# Mutating an antibody Fv against ScpB

The target is the SMC-Scp complex subunit ScpB from Desulfurobacteriaceae: MSSVKRAVEAAVFLSQEPVSEKVLSERLGFDIEEVKKSLEELLKEYSGRGIVLKKVAGGYRFFTAPDLSDTLRSFVEDRPVKLSRHLLEVLAIIAYHQPITKKDIARIRGQNPDGAIKSLLEKGLIEVAGRANTPGRPKLYRTTDAFLYHFGLNSIKELPEISLEEDLNEQS

The starting Fv, numbered sequentially along each chain: VH: QVQLQQSDAELVKPGASVKISCKASGYNFNSEYIHWAKQKPEQGLEWIGYIEPVEGMTKYNEKFKGKATLTADKSSSTAYMQLNSLTSEDSAVYFCKRRGRVHWGQGTTLTVSS VL: DIQMTQSPASLSVSVGETVTITCRASENNILMFAWYQQKQGKSPQLLVYAAVIRIDGVPSRFSGSGSGTQYSLKINSLQSEDFGSYYCQHGLKGQSTFGGGTRLEIK

Predicted structure:
């Protein structure tokens, strides 16, 4: 195992927030291509383990494996993730409409979601899933594996099917 | 416009079977699950199960396993619920619905009387 | 199996009052929790999904909340068109359970 890969692994583990390739390269003093290669190898090496490496919000972070959510539930009862009503509302809109832009979240909610999006990103419950093919190329958001763990889901497909705007718009 | 049109009210004797239909129009029948619910005045609303119309996959409330059988006919855009071995406890209004908030059938009243 | 306890079973109130309907679920699953309104002789209509999100077109006097296994629907400043029956629903892995219902009657 290379000294670069060992250092990248440790730095991502040490960070409680997603860490970008650029930040890893600059802060550790390694060539960006060596950092990228190390991250690719780590992604593969951690697949199928009790902790997994994931790319979220343009950075990398370790999570517990989502298929362990039931097993780990009683262990984490002493440290619950607290979500305000404000955060729950934005999270629910993202979960049911993903991938979704900030503009569309705001339209559905009727309020500015910036603070909630920032907090949900920091908590690792949502991630940037890409950018829309519309002017300005706004970010698209989706839920993460940590979201599945928090709500005791094995897959996003376990959410109930609800069509909200389609039902309203299709009454004609 | 989306509509779920259910078959007419039924009066049947104990021990019989009945098949209630739910004809969908105004949307792609294949794109959505059809759910069924039972309502009695004193017991409120009970979920029976759903059918996925493309592959025919079903899921049932345990209370209704063996009582209800859900099927779908894609060519006629119609879902069906068969209720077997009827007793007076099966007397109720039965609804079909697609997903979402606004598209329930009008209800089918079943009366089981000796 | 999901167990649902909805209370009260019936409630008689005047226009302008504030009412609260509660459901206790055996499972903590706020994202899969919904509230329905059913007017006399009509099919149920969804009011709130994910315990807290009001459907477009539902008046702002309706609000949902949930914490753990307890969920509430609050109606502020009750209007005459709000009478009818209310049901909570919990859905998990394609399974669904309704609460026993609350009949809301206008004095």

None of these antibodies has been made or tested, so all structures and binding effects are predictions.

Mutant 1 combines light-chain Y49->L and K93->R. In the starting design, our first reference, framework residue Y49 rests against target Y96 and I162, while K93 in CDR-L3 touches target E158. Predicted binding is reduced, and the reference stays. The model cannot place this mutant reliably. Arginine preserves the charge, so the lost aromatic ring is the likelier cause, though neither mutation is isolated.

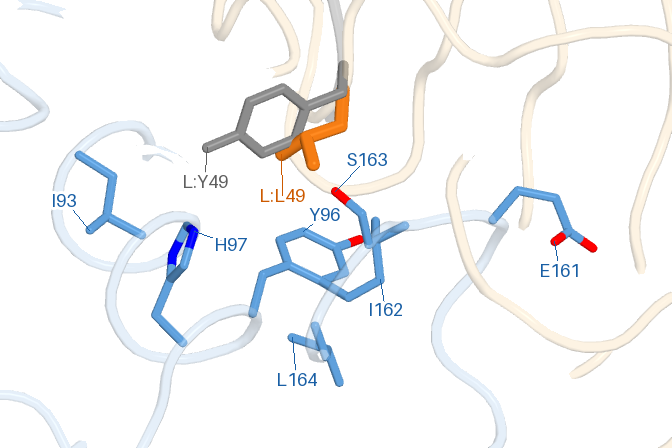
Light-chain Y49->L near target Y96, H97 and I162, with the old side chain gray, the new one orange and target residues blue. In every panel, a dashed line is a polar contact in that particular model; the discussion ignores those that don't recur across predictions.

Mutant 2 pairs heavy-chain Y33->N, at a CDR-H1 position with no stable target contact, with light-chain K93->N, which replaces the lysine against target E158. The pair is predicted to be harmless but is not kept. N33 stays off the target, N93 only grazes E158, and light-chain R54 now lies near the like-charged target R85. The lysine's contact seems dispensable.

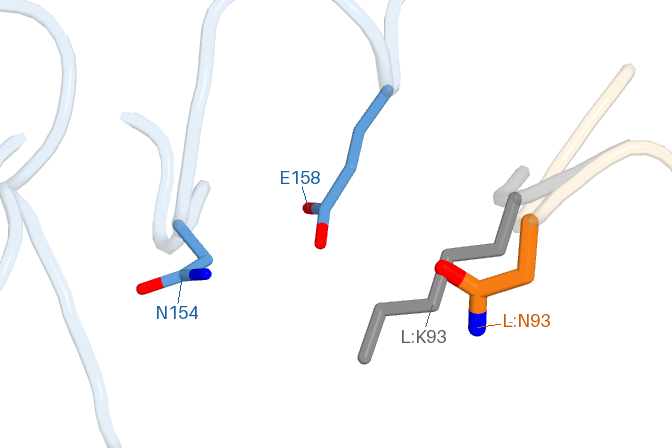
Light-chain K93->N beside target N154 and E158.

Mutant 3 carries heavy-chain R98->Y in CDR-H3 and light-chain G91->W in CDR-L3. Neither original residue holds a contact with ScpB. Predicted binding is essentially unchanged, so the reference stands. Y98 still makes no lasting contact, and W91 just brushes target E158 and P160. As the pose shifts, heavy-chain Y33 reaches target K157 while light-chain M32 loses target P160, perhaps an even trade.

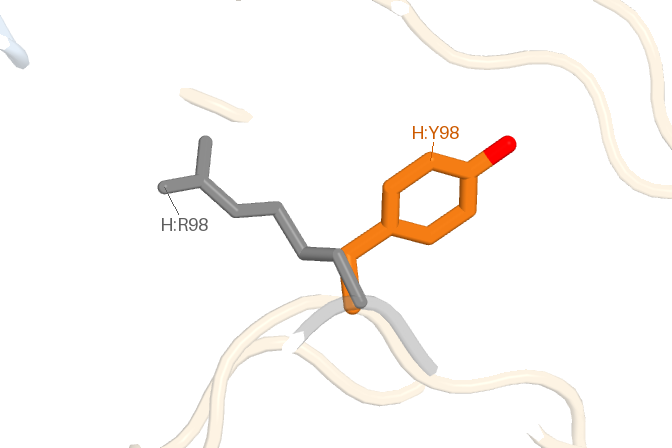
Heavy-chain R98->Y, with no target residue near enough to show.

Mutant 4 makes light-chain V52->L and G94->F. V52 in CDR-L2 touches target E89, and G94 in CDR-L3 has no regular partner. This mutant is predicted to bind more tightly and becomes the reference. In a shifted pose, L52 reaches target L88 as well as E89, and light-chain I53 moves from target A92 to E89. F94 makes no consistent contact. Leucine's longer reach along the target helix is a plausible explanation, though the credit cannot be divided.

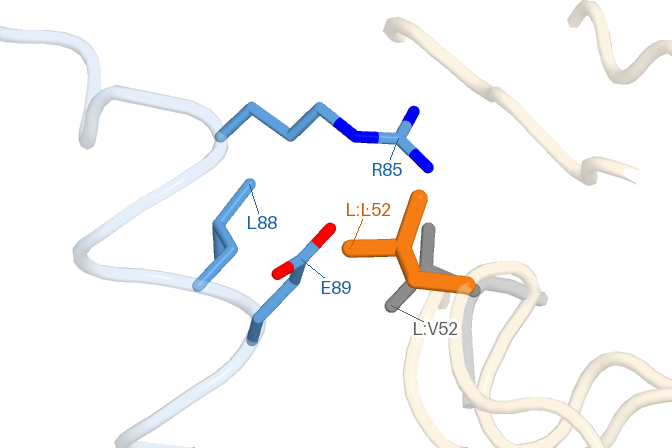
Light-chain V52->L beside target R85, L88 and E89.

Mutant 5 tries light-chain L31->P and Y49->A. L31 in CDR-L1 nestles against target A92, F147 and F151, and its backbone hydrogen-bonds to target Y96. Y49 lies against target Y96 and I162 and hydrogen-bonds to H97. The combination is predicted to be very harmful and is dropped. No dependable pose emerges. Proline cannot donate a backbone hydrogen bond and alanine lacks the ring, so either could undermine the grip around Y96.

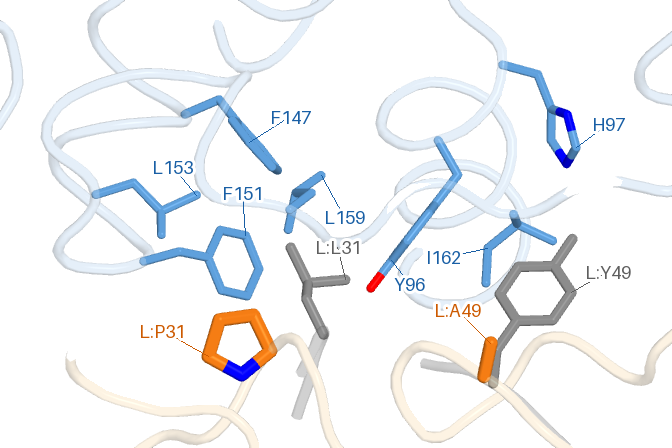
Light-chain L31->P and Y49->A, overlaid on the reference pose among target Y96, H97, F147, F151 and I162.

Mutant 6 has heavy-chain H103->S, at a CDR-H3 position without a lasting contact, and light-chain L52->E, replacing the leucine against target L88 and E89. Predicted binding is sharply reduced, and the reference remains. The Fv's placement becomes uncertain. A glutamate would probably suit neither the greasy L88 nor the negative E89, although the serine may also contribute.

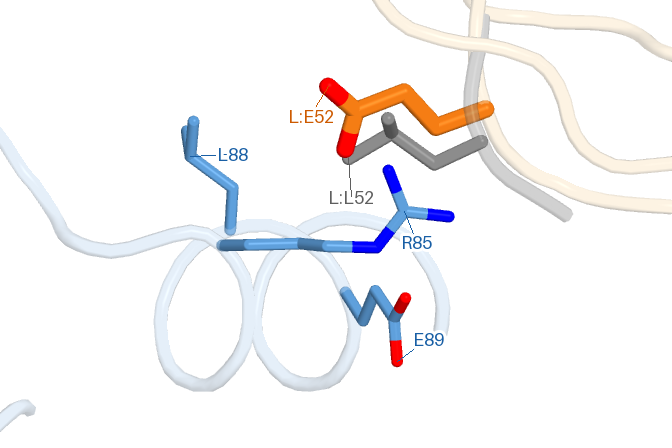
Light-chain L52->E, overlaid on the reference pose near target R85, L88 and E89.

Mutant 7 joins heavy-chain R99->G to light-chain Y49->H. R99 in CDR-H3 forms a salt bridge with target E161, and Y49 contacts target Y96, H97 and I162. These mutations are predicted to impair binding and are discarded. G99 hardly reaches E161, whose salt bridge passes to light-chain K93. H49 retains only I162, suggesting that the smaller ring cannot do all of tyrosine's work.

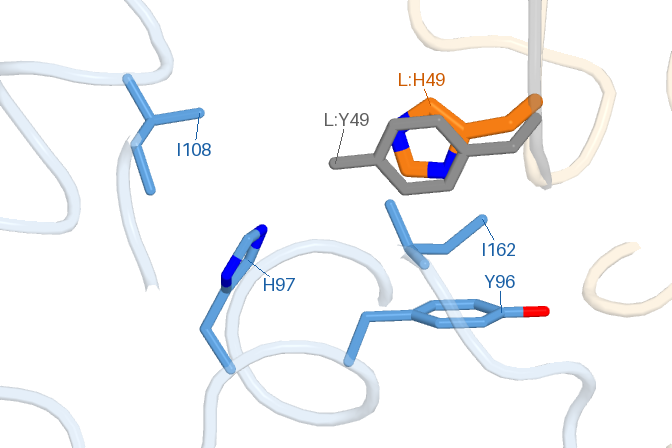
Light-chain Y49->H near target Y96, H97 and I162.

Mutant 8 combines heavy-chain R99->Q with light-chain L52->V, changing the partner of target E161 and the leucine against target L88 and E89. It is predicted to bind more weakly, so we keep the reference. Q99 makes no stable contact. V52 touches target R85 and E89 but misses L88, while light-chain I53 regains target A92. Both the lost charge and the shorter reach may matter.

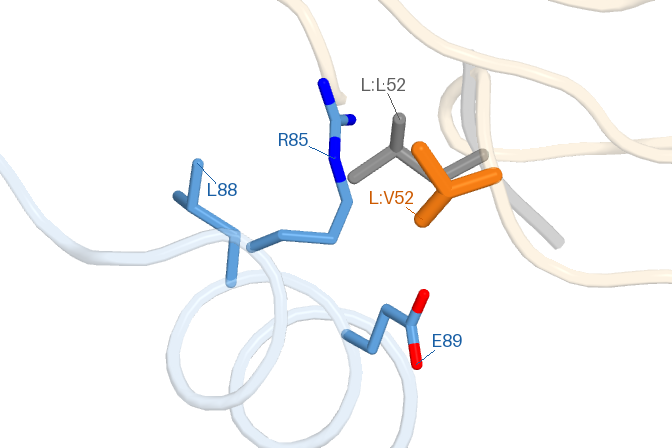
Light-chain L52->V beside target R85, L88 and E89.

Mutant 9 introduces light-chain M32->L and G91->S. M32 in CDR-L1 sits against target L153 and L159, and G91 skims target P160. Predicted binding is improved, making this the new reference. L32 keeps only L159, and S91 has no persistent contact. Light-chain F94 picks up target E158, while light-chain K93 and heavy-chain R99 lose their packing on target E158 and E161, respectively. These contacts do not clearly explain the gain.

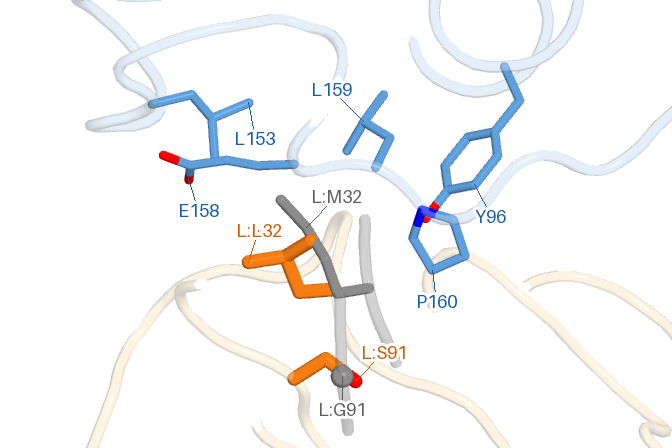
Light-chain M32->L and G91->S near target L153, E158, L159 and P160.

Mutant 10 tests light-chain L31->F and F94->T. L31 occupies the patch formed by target A92, F147 and F151, and F94 now leans on target K157 and E158. With predicted binding about the same, the reference is retained. F31 preserves the patch contacts and the backbone bond to target Y96, and adds target L91. T94 loses touch with ScpB, and light-chain I53 gains target A92. The patch appears to have room for a larger hydrophobic residue.

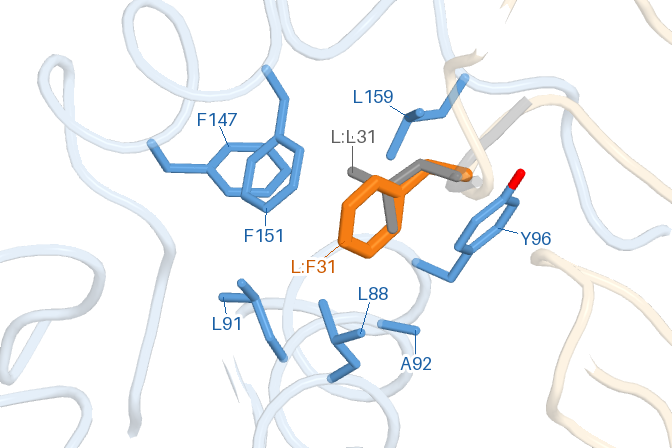
Light-chain L31->F among target L91, A92, Y96, F147 and F151.

Mutant 11 brings together heavy-chain R99->L and light-chain I55->L. R99 here only brushes target K157, L159 and E161, as does I55 in CDR-L2 with target I162. The pair is predicted to be harmful and is left behind. L99 settles against target P160, and L55 remains at the fringe of I162. Like glycine and glutamine, leucine removes a positive charge beside an acidic loop, which may explain the loss.

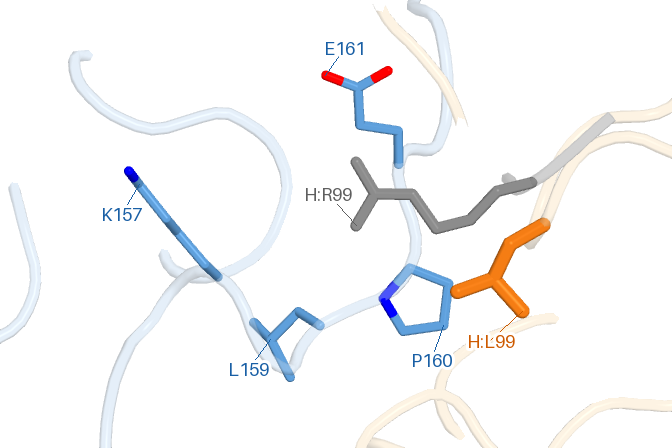
Heavy-chain R99->L near target K157, L159, P160 and E161.

Mutant 12 carries heavy-chain R101->G and light-chain K93->N. In the reference, R101 in CDR-H3 forms a salt bridge with target E166, and K93 forms one with target D70. The mutations are predicted to improve binding, and both enter the reference. Neither new residue holds on to the target, so the contacts offer no explanation. K93->N was part of a neutral pair earlier, which hints at the glycine, but that was in a different background.

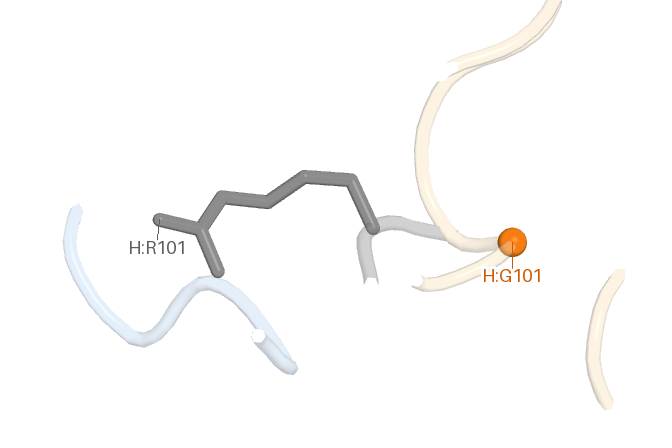
Heavy-chain R101->G, with no target residue within drawing range.

Mutant 13 makes light-chain N29->F and Y49->N. N29 in CDR-L1 hydrogen-bonds to the backbone of target F151, and Y49 still engages target Y96, H97 and I162. This mutant is predicted to bind much more weakly and is set aside. The model finds no convincing arrangement. Phenylalanine's side chain cannot make N29's bond, and asparagine is probably too small to replace tyrosine.

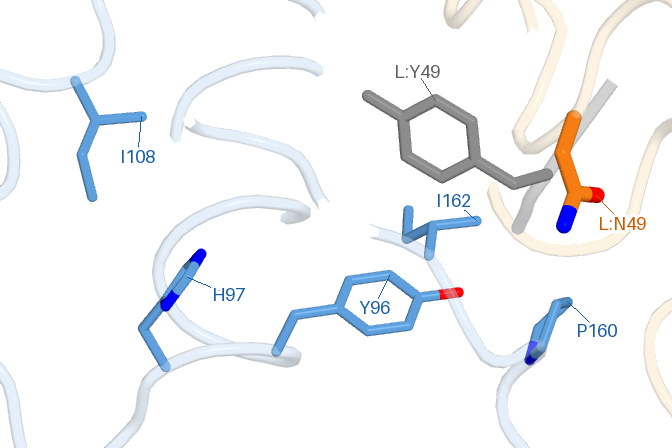
Light-chain Y49->N near target Y96, H97 and I162.

Mutant 14 pairs heavy-chain V102->K with light-chain F94->A. V102 in CDR-H3 touches target I162, and F94 contacts target K157 and E158. The changes are predicted to be harmless, without displacing the reference. K102 instead hydrogen-bonds to the backbone of target S163, A94 falls out of contact, and light-chain I30 gains target F151. As in mutant 10, the ring at position 94 looks optional.

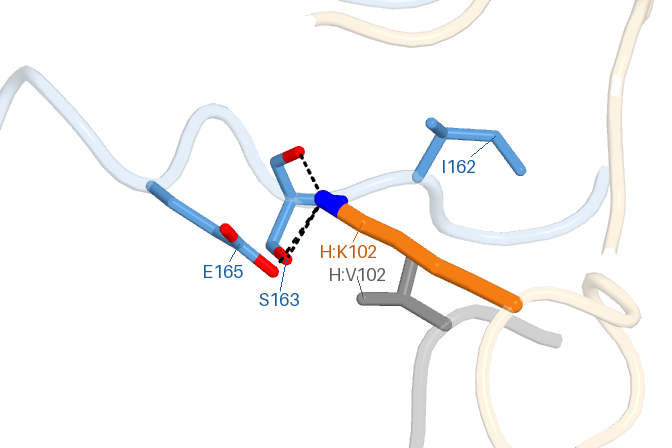
Heavy-chain V102->K beside target I162, S163 and E165.

Mutant 15 combines light-chain L31->A and I53->R. L31 contacts target A92, F147, F151 and L159, with its backbone bonded to Y96, while I53 in CDR-L2 lies against target E89 and I93. The pair is predicted to impair binding severely and is rejected. No pose can be trusted. Alanine probably leaves the hydrophobic patch underfilled, and arginine may fit poorly against I93 despite the nearby glutamate.

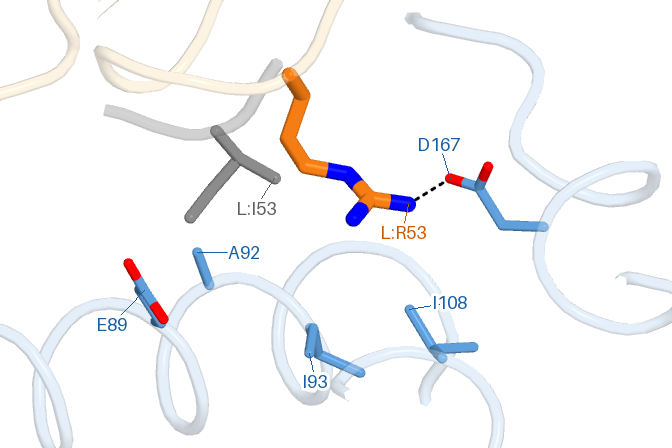
Light-chain I53->R near target E89, A92 and I93.

The best design is mutant 12, which has a confidently modelled interface and is predicted to bind much more tightly than the start. It carries heavy-chain R101->G and light-chain M32->L, V52->L, G91->S, K93->N and G94->F.

Its sequence is: VH: QVQLQQSDAELVKPGASVKISCKASGYNFNSEYIHWAKQKPEQGLEWIGYIEPVEGMTKYNEKFKGKATLTADKSSSTAYMQLNSLTSEDSAVYFCKRRGGVHWGQGTTLTVSS VL: DIQMTQSPASLSVSVGETVTITCRASENNILLFAWYQQKQGKSPQLLVYAALIRIDGVPSRFSGSGSGTQYSLKINSLQSEDFGSYYCQHSLNFQSTFGGGTRLEIK

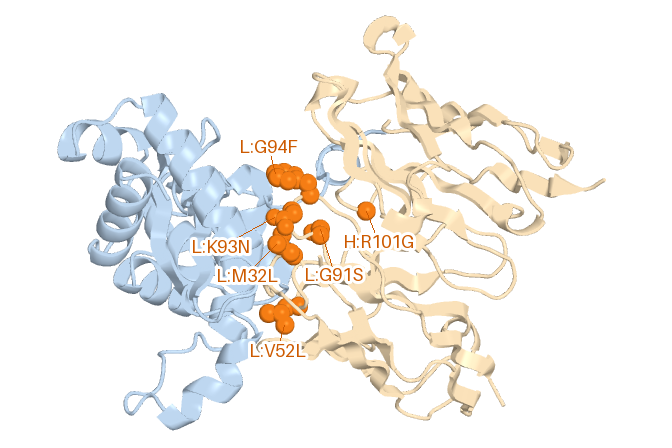
The final complex, with ScpB pale blue, the Fv pale orange and the mutated side chains as orange spheres.

What does ScpB want from a binder? Although every mutation came paired with another, the predictions favor a largely hydrophobic light-chain surface around target Y96. Light-chain position 31 suits leucine or phenylalanine against target A92, F147 and F151, with its backbone free to bond to Y96. Light-chain 49 favors tyrosine, which spans target Y96, H97 and I162. Light-chain L52 and I53 cover the target helix at L88, E89 and I93, with light-chain L32 on target L159 and light-chain N29 bonded to the backbone of target F151.

On the heavy chain, the predictions favor keeping R99, which in the final model hydrogen-bonds to the backbone of target K157 and E158 and rests on P160. Light-chain 93 and 94 and heavy-chain 102 look more forgiving, and the salt bridge from heavy-chain R101 appears unnecessary. The changes to avoid are those seen in mutants with reduced predicted binding, chiefly replacing light-chain Y49 or heavy-chain R99, putting proline or alanine at light-chain 31, and adding charge at light-chain 52 or 53.